Researcher: The target is a GYD domain-containing protein from Nitrobacteraceae: MHFCLTGQYTPRALNAILENPKTDRQEAARKLIEAAGGKLISMFSVAADGPGVLVIFDVPDPGAAPAISGLTVTAGTLQNVKLTRLFTQDEIKQVRQNAAKLRSSYTPPGS

The starting minibinder is: SAVEERIEELLRELRVGIRMFRKFKEDAKAGKLSEEEAREIGEAEPRFFEMLREKLERAFEELERQ

Backbone model:
């Protein structure tokens, strides 16, 4: 299952990064995601509502996404975290096929 | 129900959280974490499980009102 996590660095985390600007935030994210049983796909820095990150990852257990998010919040790394469930093109095709089957099974009133 | 589905989601998160912090403890023993990383993870662990405990408690209270 694919997810996108976005979040803003807390002031504490941003100050720590500025004190150690060589910190590898992608490797830190990879360690966290792998500890939760997943795989890091892509990571970007963003400048939306302040310095932050956008992280795309894959997990076998849907509970892993909120666990990853929860650790980033409780560790004081990120704030305003949002999780978005992503569908691959193969997954969304299957969803559309299932929806088409439901349409064929639905009997409208008055038929 | 929606609250029952939320309880199930929180329990899955709890299960992953247990495995995740176990992995970090193993990594710390193997010398794969810096002292700062190990301290941050150690401080986060009780907060993480307290946050989940609070969410589960509230969800069970809501279920009882239904």
């Amino acid at each position: 299952m694919h997810f996108c996590l976005t979040g803003q660095y807390t002031p504490r985390a941003l100050n720590a990064i500025l004190e150690n600007p060589k910190t590898d935030r992608q490797e830190a994210a990879r360690k966290l995601i792998e500890a939760a049983g997943g795989k890091l796909i892509s990571m970007f820095s963003v400048a939306a509502d302040g310095p932050g990150v956008l992280v795309i990852f894959d997990v076998p257990d849907p509970g892993a996404a909120p666990a990853i998010s929860g650790l980033t919040v409780t560790a004081g790394t990120l704030q305003n975290v949002k999780l978005t469930r992503l569908f691959t093109q193969d997954e969304i095709k299957q969803v559309r096929q299932n929806a088409a089957k439901l349409r064929s099974s639905y009997t409208p009133p008055g038929s | 129900s929606a609250v029952e589905e939320r309880i199930e989601e929180l329990l899955r998160e709890l299960r992953v959280g247990i495995r995740m912090f176990r992995k970090f403890k193993e990594d710390a023993k193997a010398g794969k974490l810096s002292e700062e990383e190990a301290r941050e993870i150690g401080e986060a662990e009780p907060r993480f499980f307290e946050m989940l405990r609070e969410k589960l408690e509230r969800a069970f209270e809501e279920l009882e009102r239904q």

Where do they meet?

Modeller: Mainly on two target helices, one carrying K31, L32, A35 and A36, the other A67, G70, L71 and T74. The binder's first helix lays V16, M20 and F24 on this largely nonpolar surface, and its second adds F48. Binder R19 and E37 form salt bridges with target D61 and K31. All structures and outcomes here are computed predictions for the interface, not measurements.

Researcher: Does R12M+F24V leave binding intact?

Modeller: No, it is predicted to impair binding. Binder M12 rests on target P62, which arginine only grazed. But where F24 covered target K31, L32, A35 and L71, the short valine just brushes A35. That lost coverage is a plausible cause, though the edits come together.

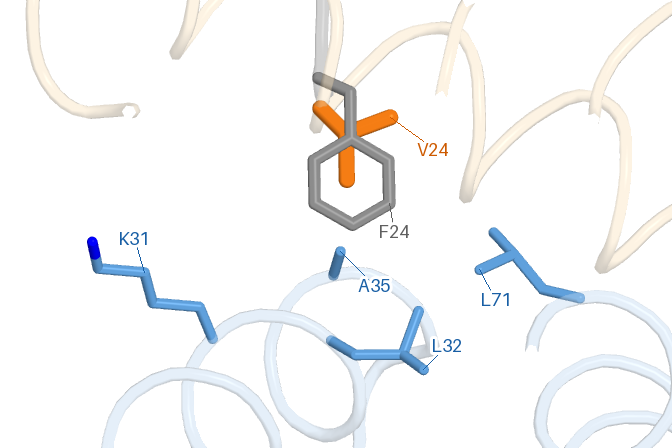
F24V beside target K31, L32, A35 and L71, with the old side chain gray, the new one orange and target residues blue. In every panel, a dashed line is a polar contact in that particular model; the text follows the consensus of the predictions, so the two can differ.

Researcher: Does the binder bind better with R12L+E37W?

Modeller: No, worse in the prediction. Leucine, like arginine, only skims target D61, P62 and G63. Tryptophan gives up the salt bridge to target K31 for little packing in return. Binder R19 also loses its salt bridge, and F24 its contact with target K31.

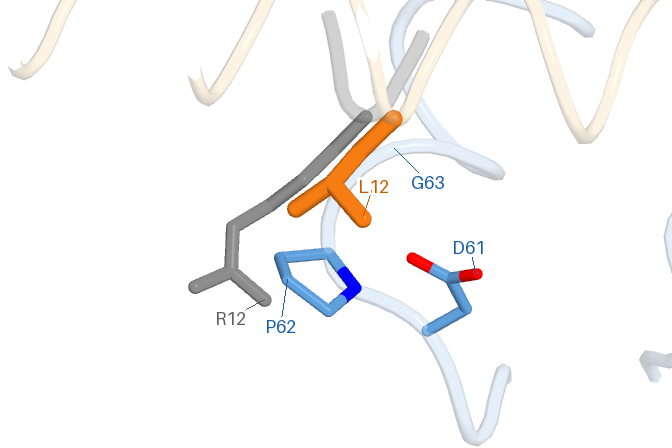
R12L beside target D61, P62 and G63.

Researcher: Does R12G+G17L improve binding?

Modeller: No, predicted binding is far worse, with no reliable placement on the target. Binder G17 lies close to target A67, so leucine may not fit, while glycine at 12 could loosen the first helix.

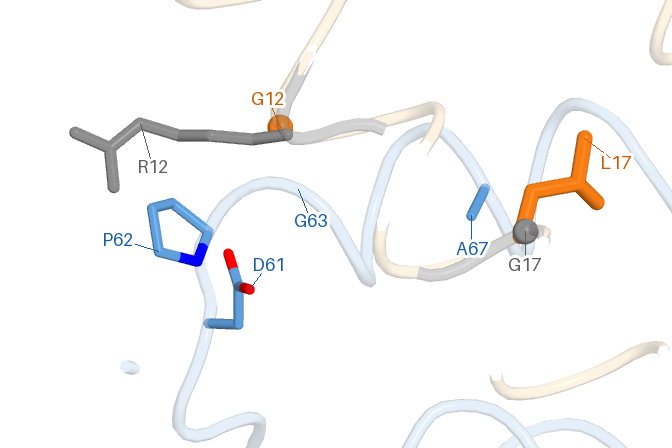
R12G+G17L overlaid on the parent's pose, near target D61, P62, G63 and A67.

Researcher: Might R12Q+F48Y be expected to bind more poorly?

Modeller: Yes, poorer binding is expected. Glutamine stays at the fringe. Tyrosine keeps the ring's contacts with target A67 and G70 and adds L71, so lost packing is no explanation. Its hydroxyl may suit this nonpolar patch badly, or R12Q may be responsible.

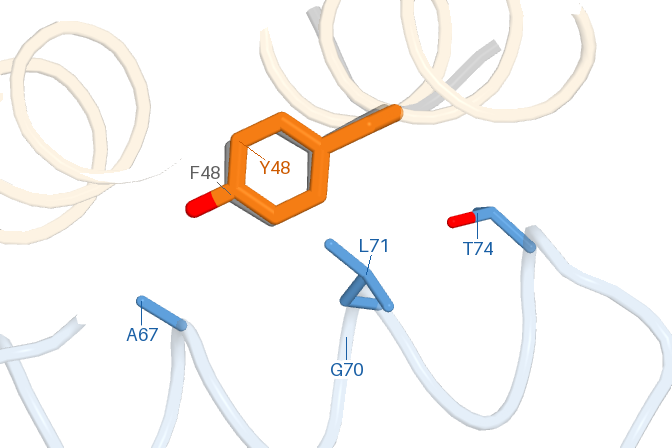
F48Y beside target A67, G70, L71 and T74.

Researcher: What is the impact of K25E on binding strength?

Modeller: Predicted strength increases, and this becomes the parent sequence. Neither residue at this first-helix position makes lasting contact with the target, and binder R19 even loses its salt bridge to target D61. The contacts don't explain the gain, though reversing the charge could act indirectly.

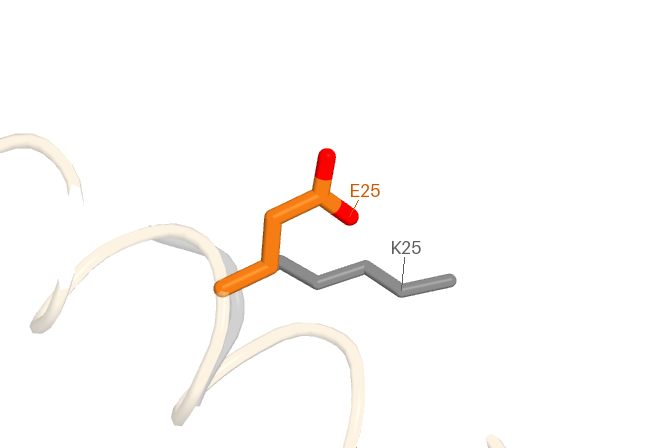
K25E, with no target residue near enough to show.

Researcher: Does F24L+E45K leave binding intact?

Modeller: Yes, and it is predicted to improve it, so both edits join the parent sequence. Leucine keeps target L32 and A35 but releases K31, which binder L33 now packs against. Binder A44 also gains target T74, while position 45 stays off the interface. A smaller side chain at 24 may let the helices settle, but the pair shares the credit.

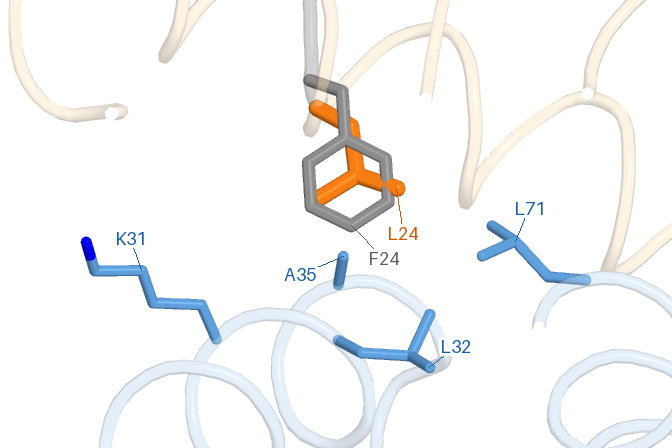
F24L beside target K31, L32, A35 and L71.

Researcher: Does the binder bind better with L24N+F48V?

Modeller: No, far worse by prediction, and the binding position becomes uncertain. Asparagine brings a polar amide to target L32 and A35, and valine removes the ring lying over target A67 and G70. Both helices probably lose nonpolar packing.

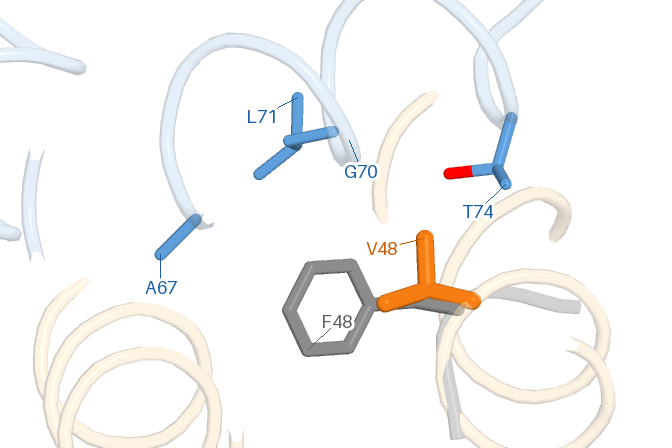
F48V overlaid on the parent's pose, near target A67, G70, L71 and T74.

Researcher: Does E40I+R47H improve binding?

Modeller: No, it is predicted to be roughly neutral, and the parent sequence stays. Isoleucine packs against target A75, which glutamate hardly reached. Histidine still touches target T74 and avoids arginine's like charge near target R12, but drops the hydrogen bond to T74's backbone. Binder A44 loses T74 too. Gains and losses may cancel.

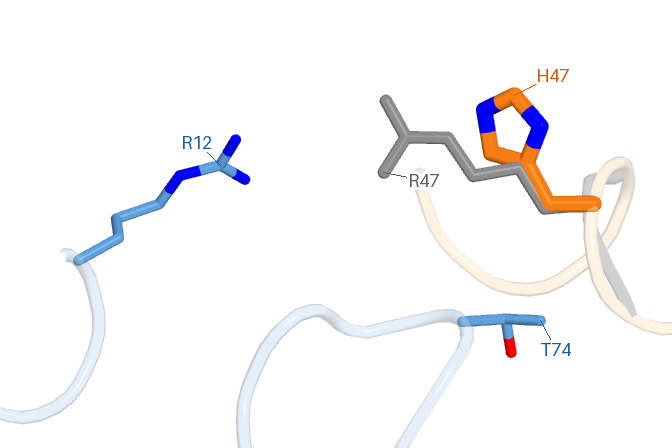
R47H beside target R12 and T74.

Researcher: Might E13D+F48H be expected to bind more poorly?

Modeller: Yes, much poorer binding is expected, with no dependable pose. Aspartate shortens the side chain resting on target P66 and A67, and histidine puts a smaller, polar ring over target A67 and G70. Either could undermine that patch.

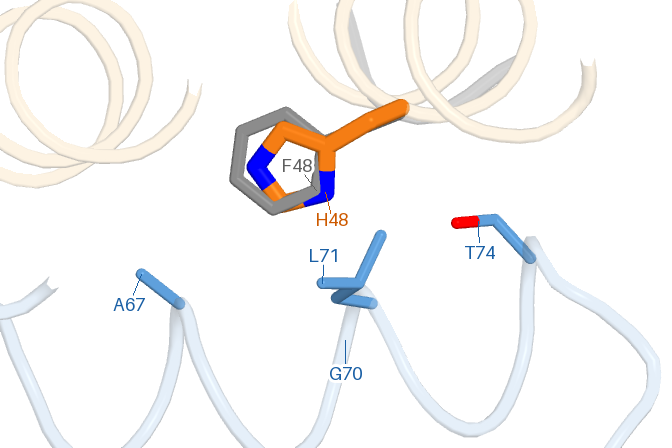
F48H overlaid on the parent's pose, near target A67, G70, L71 and T74.

Researcher: What is the impact of K23H+L24P?

Modeller: Predicted binding strength falls sharply, and the candidate has no convincing pose. Both original residues lie against target A35. Proline lacks the backbone NH a helix needs, so it may distort the first helix here, although histidine could contribute.

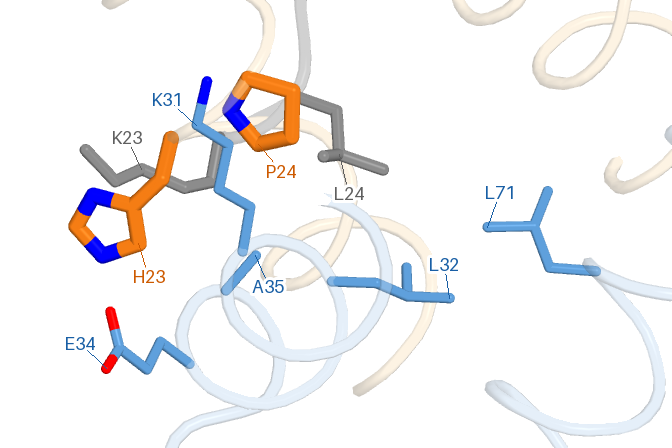
K23H+L24P near target K31, L32, E34, A35 and L71.

Researcher: Does M20L leave binding intact?

Modeller: No, modelled binding is impaired. Leucine touches the same target residues, L32, A35, A36, A67 and L71, but binder V16 loses target A36. This position bridges both target helices, and unbranched, flexible methionine probably fits between them better.

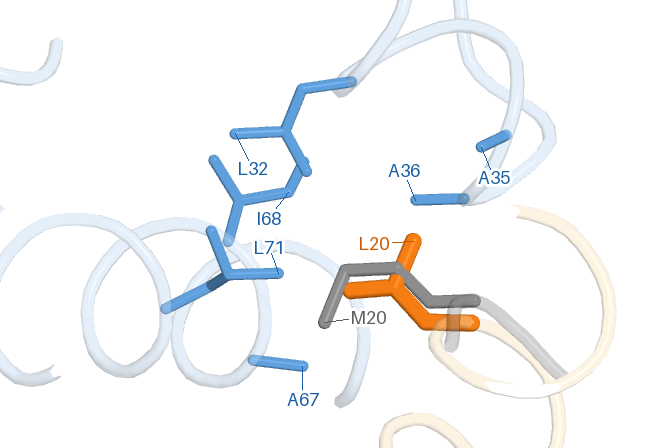
M20L among target L32, A35, A36, A67, I68 and L71.

Researcher: Does the binder bind better with E36R+F48E?

Modeller: No, it is predicted to bind far worse, without a trustworthy pose. Binder E36 only grazes target A16. Glutamate at 48 would bury a charge against target A67 and G70, a likely cost, though the charge reversal at 36 may matter too.

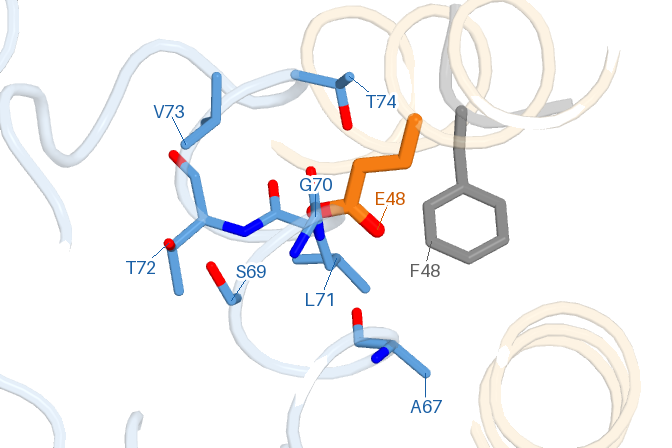
F48E overlaid on the parent's pose, near target A67, G70, L71 and T74.

Researcher: Does L24R improve binding?

Modeller: No, it is computed to be about neutral and is not carried forward. Arginine still covers target L32 and A35, presumably using its nonpolar stem while its charge stays exposed. Binder R19 regains target D61 and binder E40 meets target A75, without net benefit.

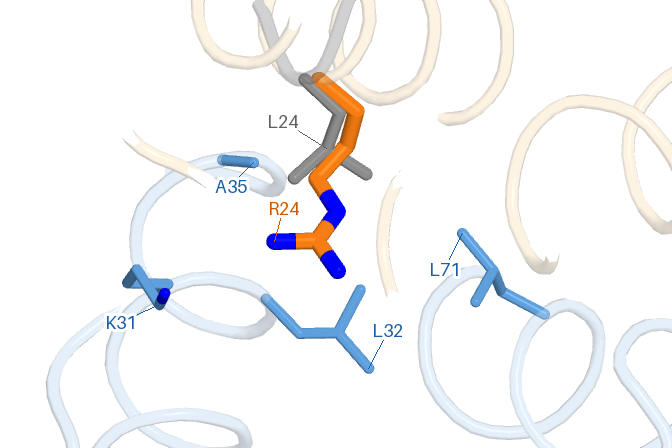
L24R beside target K31, L32, A35 and L71.

Researcher: Might G42A+L52M be expected to bind more poorly?

Modeller: No, it should bind better according to the prediction, and it becomes the parent sequence. Neither second-helix position holds the target, before or after. However, binder E36 gains a hydrogen bond to target T23 and a salt bridge to target R25, and binder E37 packs against target A28. Alanine may steady the helix better than glycine, but its effect cannot be separated from methionine's.

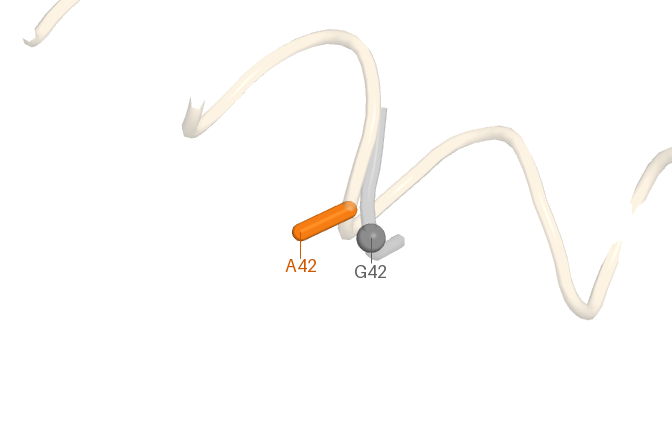
G42A, with no target residue near enough to show.

Researcher: What is the impact of L24F?

Modeller: Predicted binding strength drops steeply, although this restores the starting residue. Phenylalanine still touches target L32 and A35, and binder M51 gains target G70. But binder M20 loses target L32, and the binder's loop loses both K32's backbone hydrogen bond and L33's packing with target K31. The broad ring seems to crowd its neighbours in this parent.

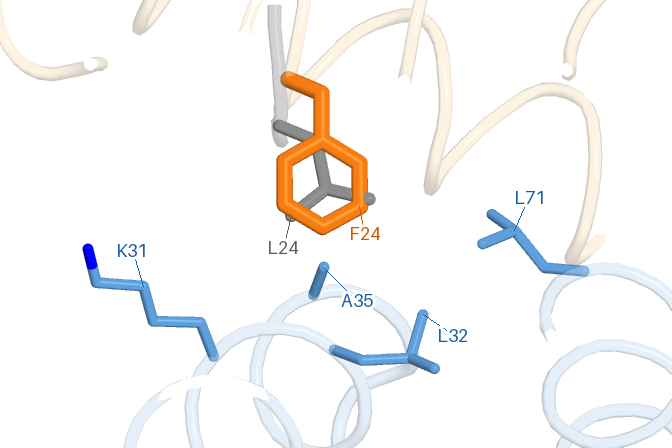
L24F beside target K31, L32, A35 and L71.

Researcher: Does R12M+L33F leave binding intact?

Modeller: No, it is predicted to impair binding severely. Methionine again rests on target P62, phenylalanine keeps leucine's contact with target K31, and binder M51 gains target G70. Yet binder E36 loses target T23 and R25, and binder E37 loses target A28. A bulkier loop residue may displace the second helix, though R12M could share the blame.

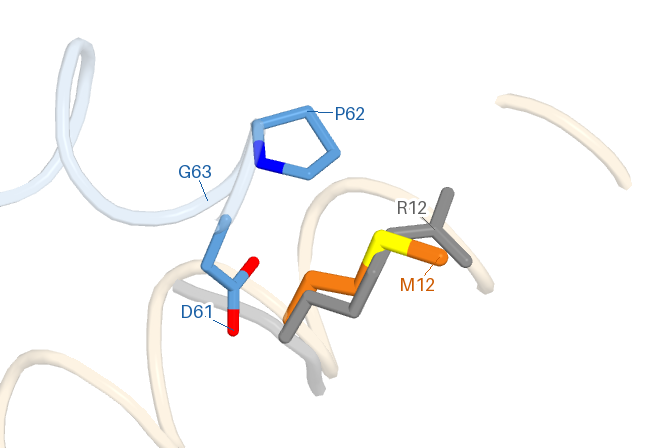
R12M beside target D61, P62 and G63.

Researcher: Which design is best overall?

Modeller: The one carrying F24L+K25E+G42A+E45K+L52M, which has a confidently modelled interface and is predicted to bind far better than the start: SAVEERIEELLRELRVGIRMFRKLEEDAKAGKLSEEEAREIAEAKPRFFEMMREKLERAFEELERQ

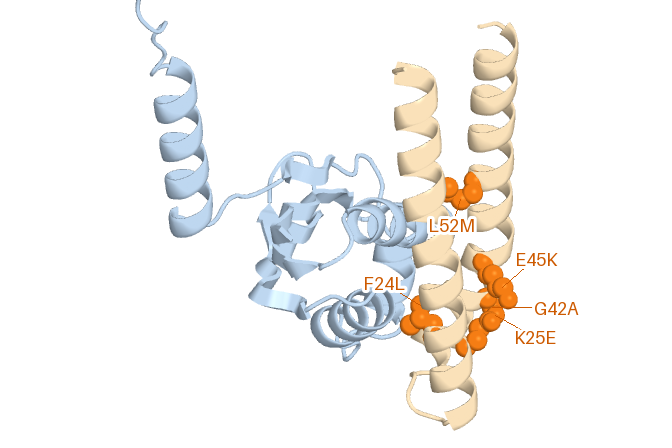
The final complex, with the target pale blue, the binder pale orange and side chains that differ from the start as orange spheres.

Researcher: What does this target want from a binder?

Modeller: The predictions favor a closely fitted nonpolar centre: binder V16 against target A36, A64 and A67, flexible M20 between the target helices, and F48 over target A67 and G70. At binder position 24, leucine suits target L32 and A35, and arginine is tolerated.

Around that centre, the favored design holds target K31 with binder K32, L33 and E37, and target T74 with binder A44 and R47. Acidic side chains meet the basic rim: binder E36 and E40 pair with target R25, and binder E43 with target R12. Binder R19 pairs with target D61, though that bridge appears dispensable. Positions off the interface also deserve attention, since four of the five retained edits lie there.

The predictions argue against leucine at binder position 20 and phenylalanine at 24. With less certainty, because those edits come in pairs, they also disfavor small or polar replacements for F48, short side chains or proline at 24, and added bulk at 17 or 33.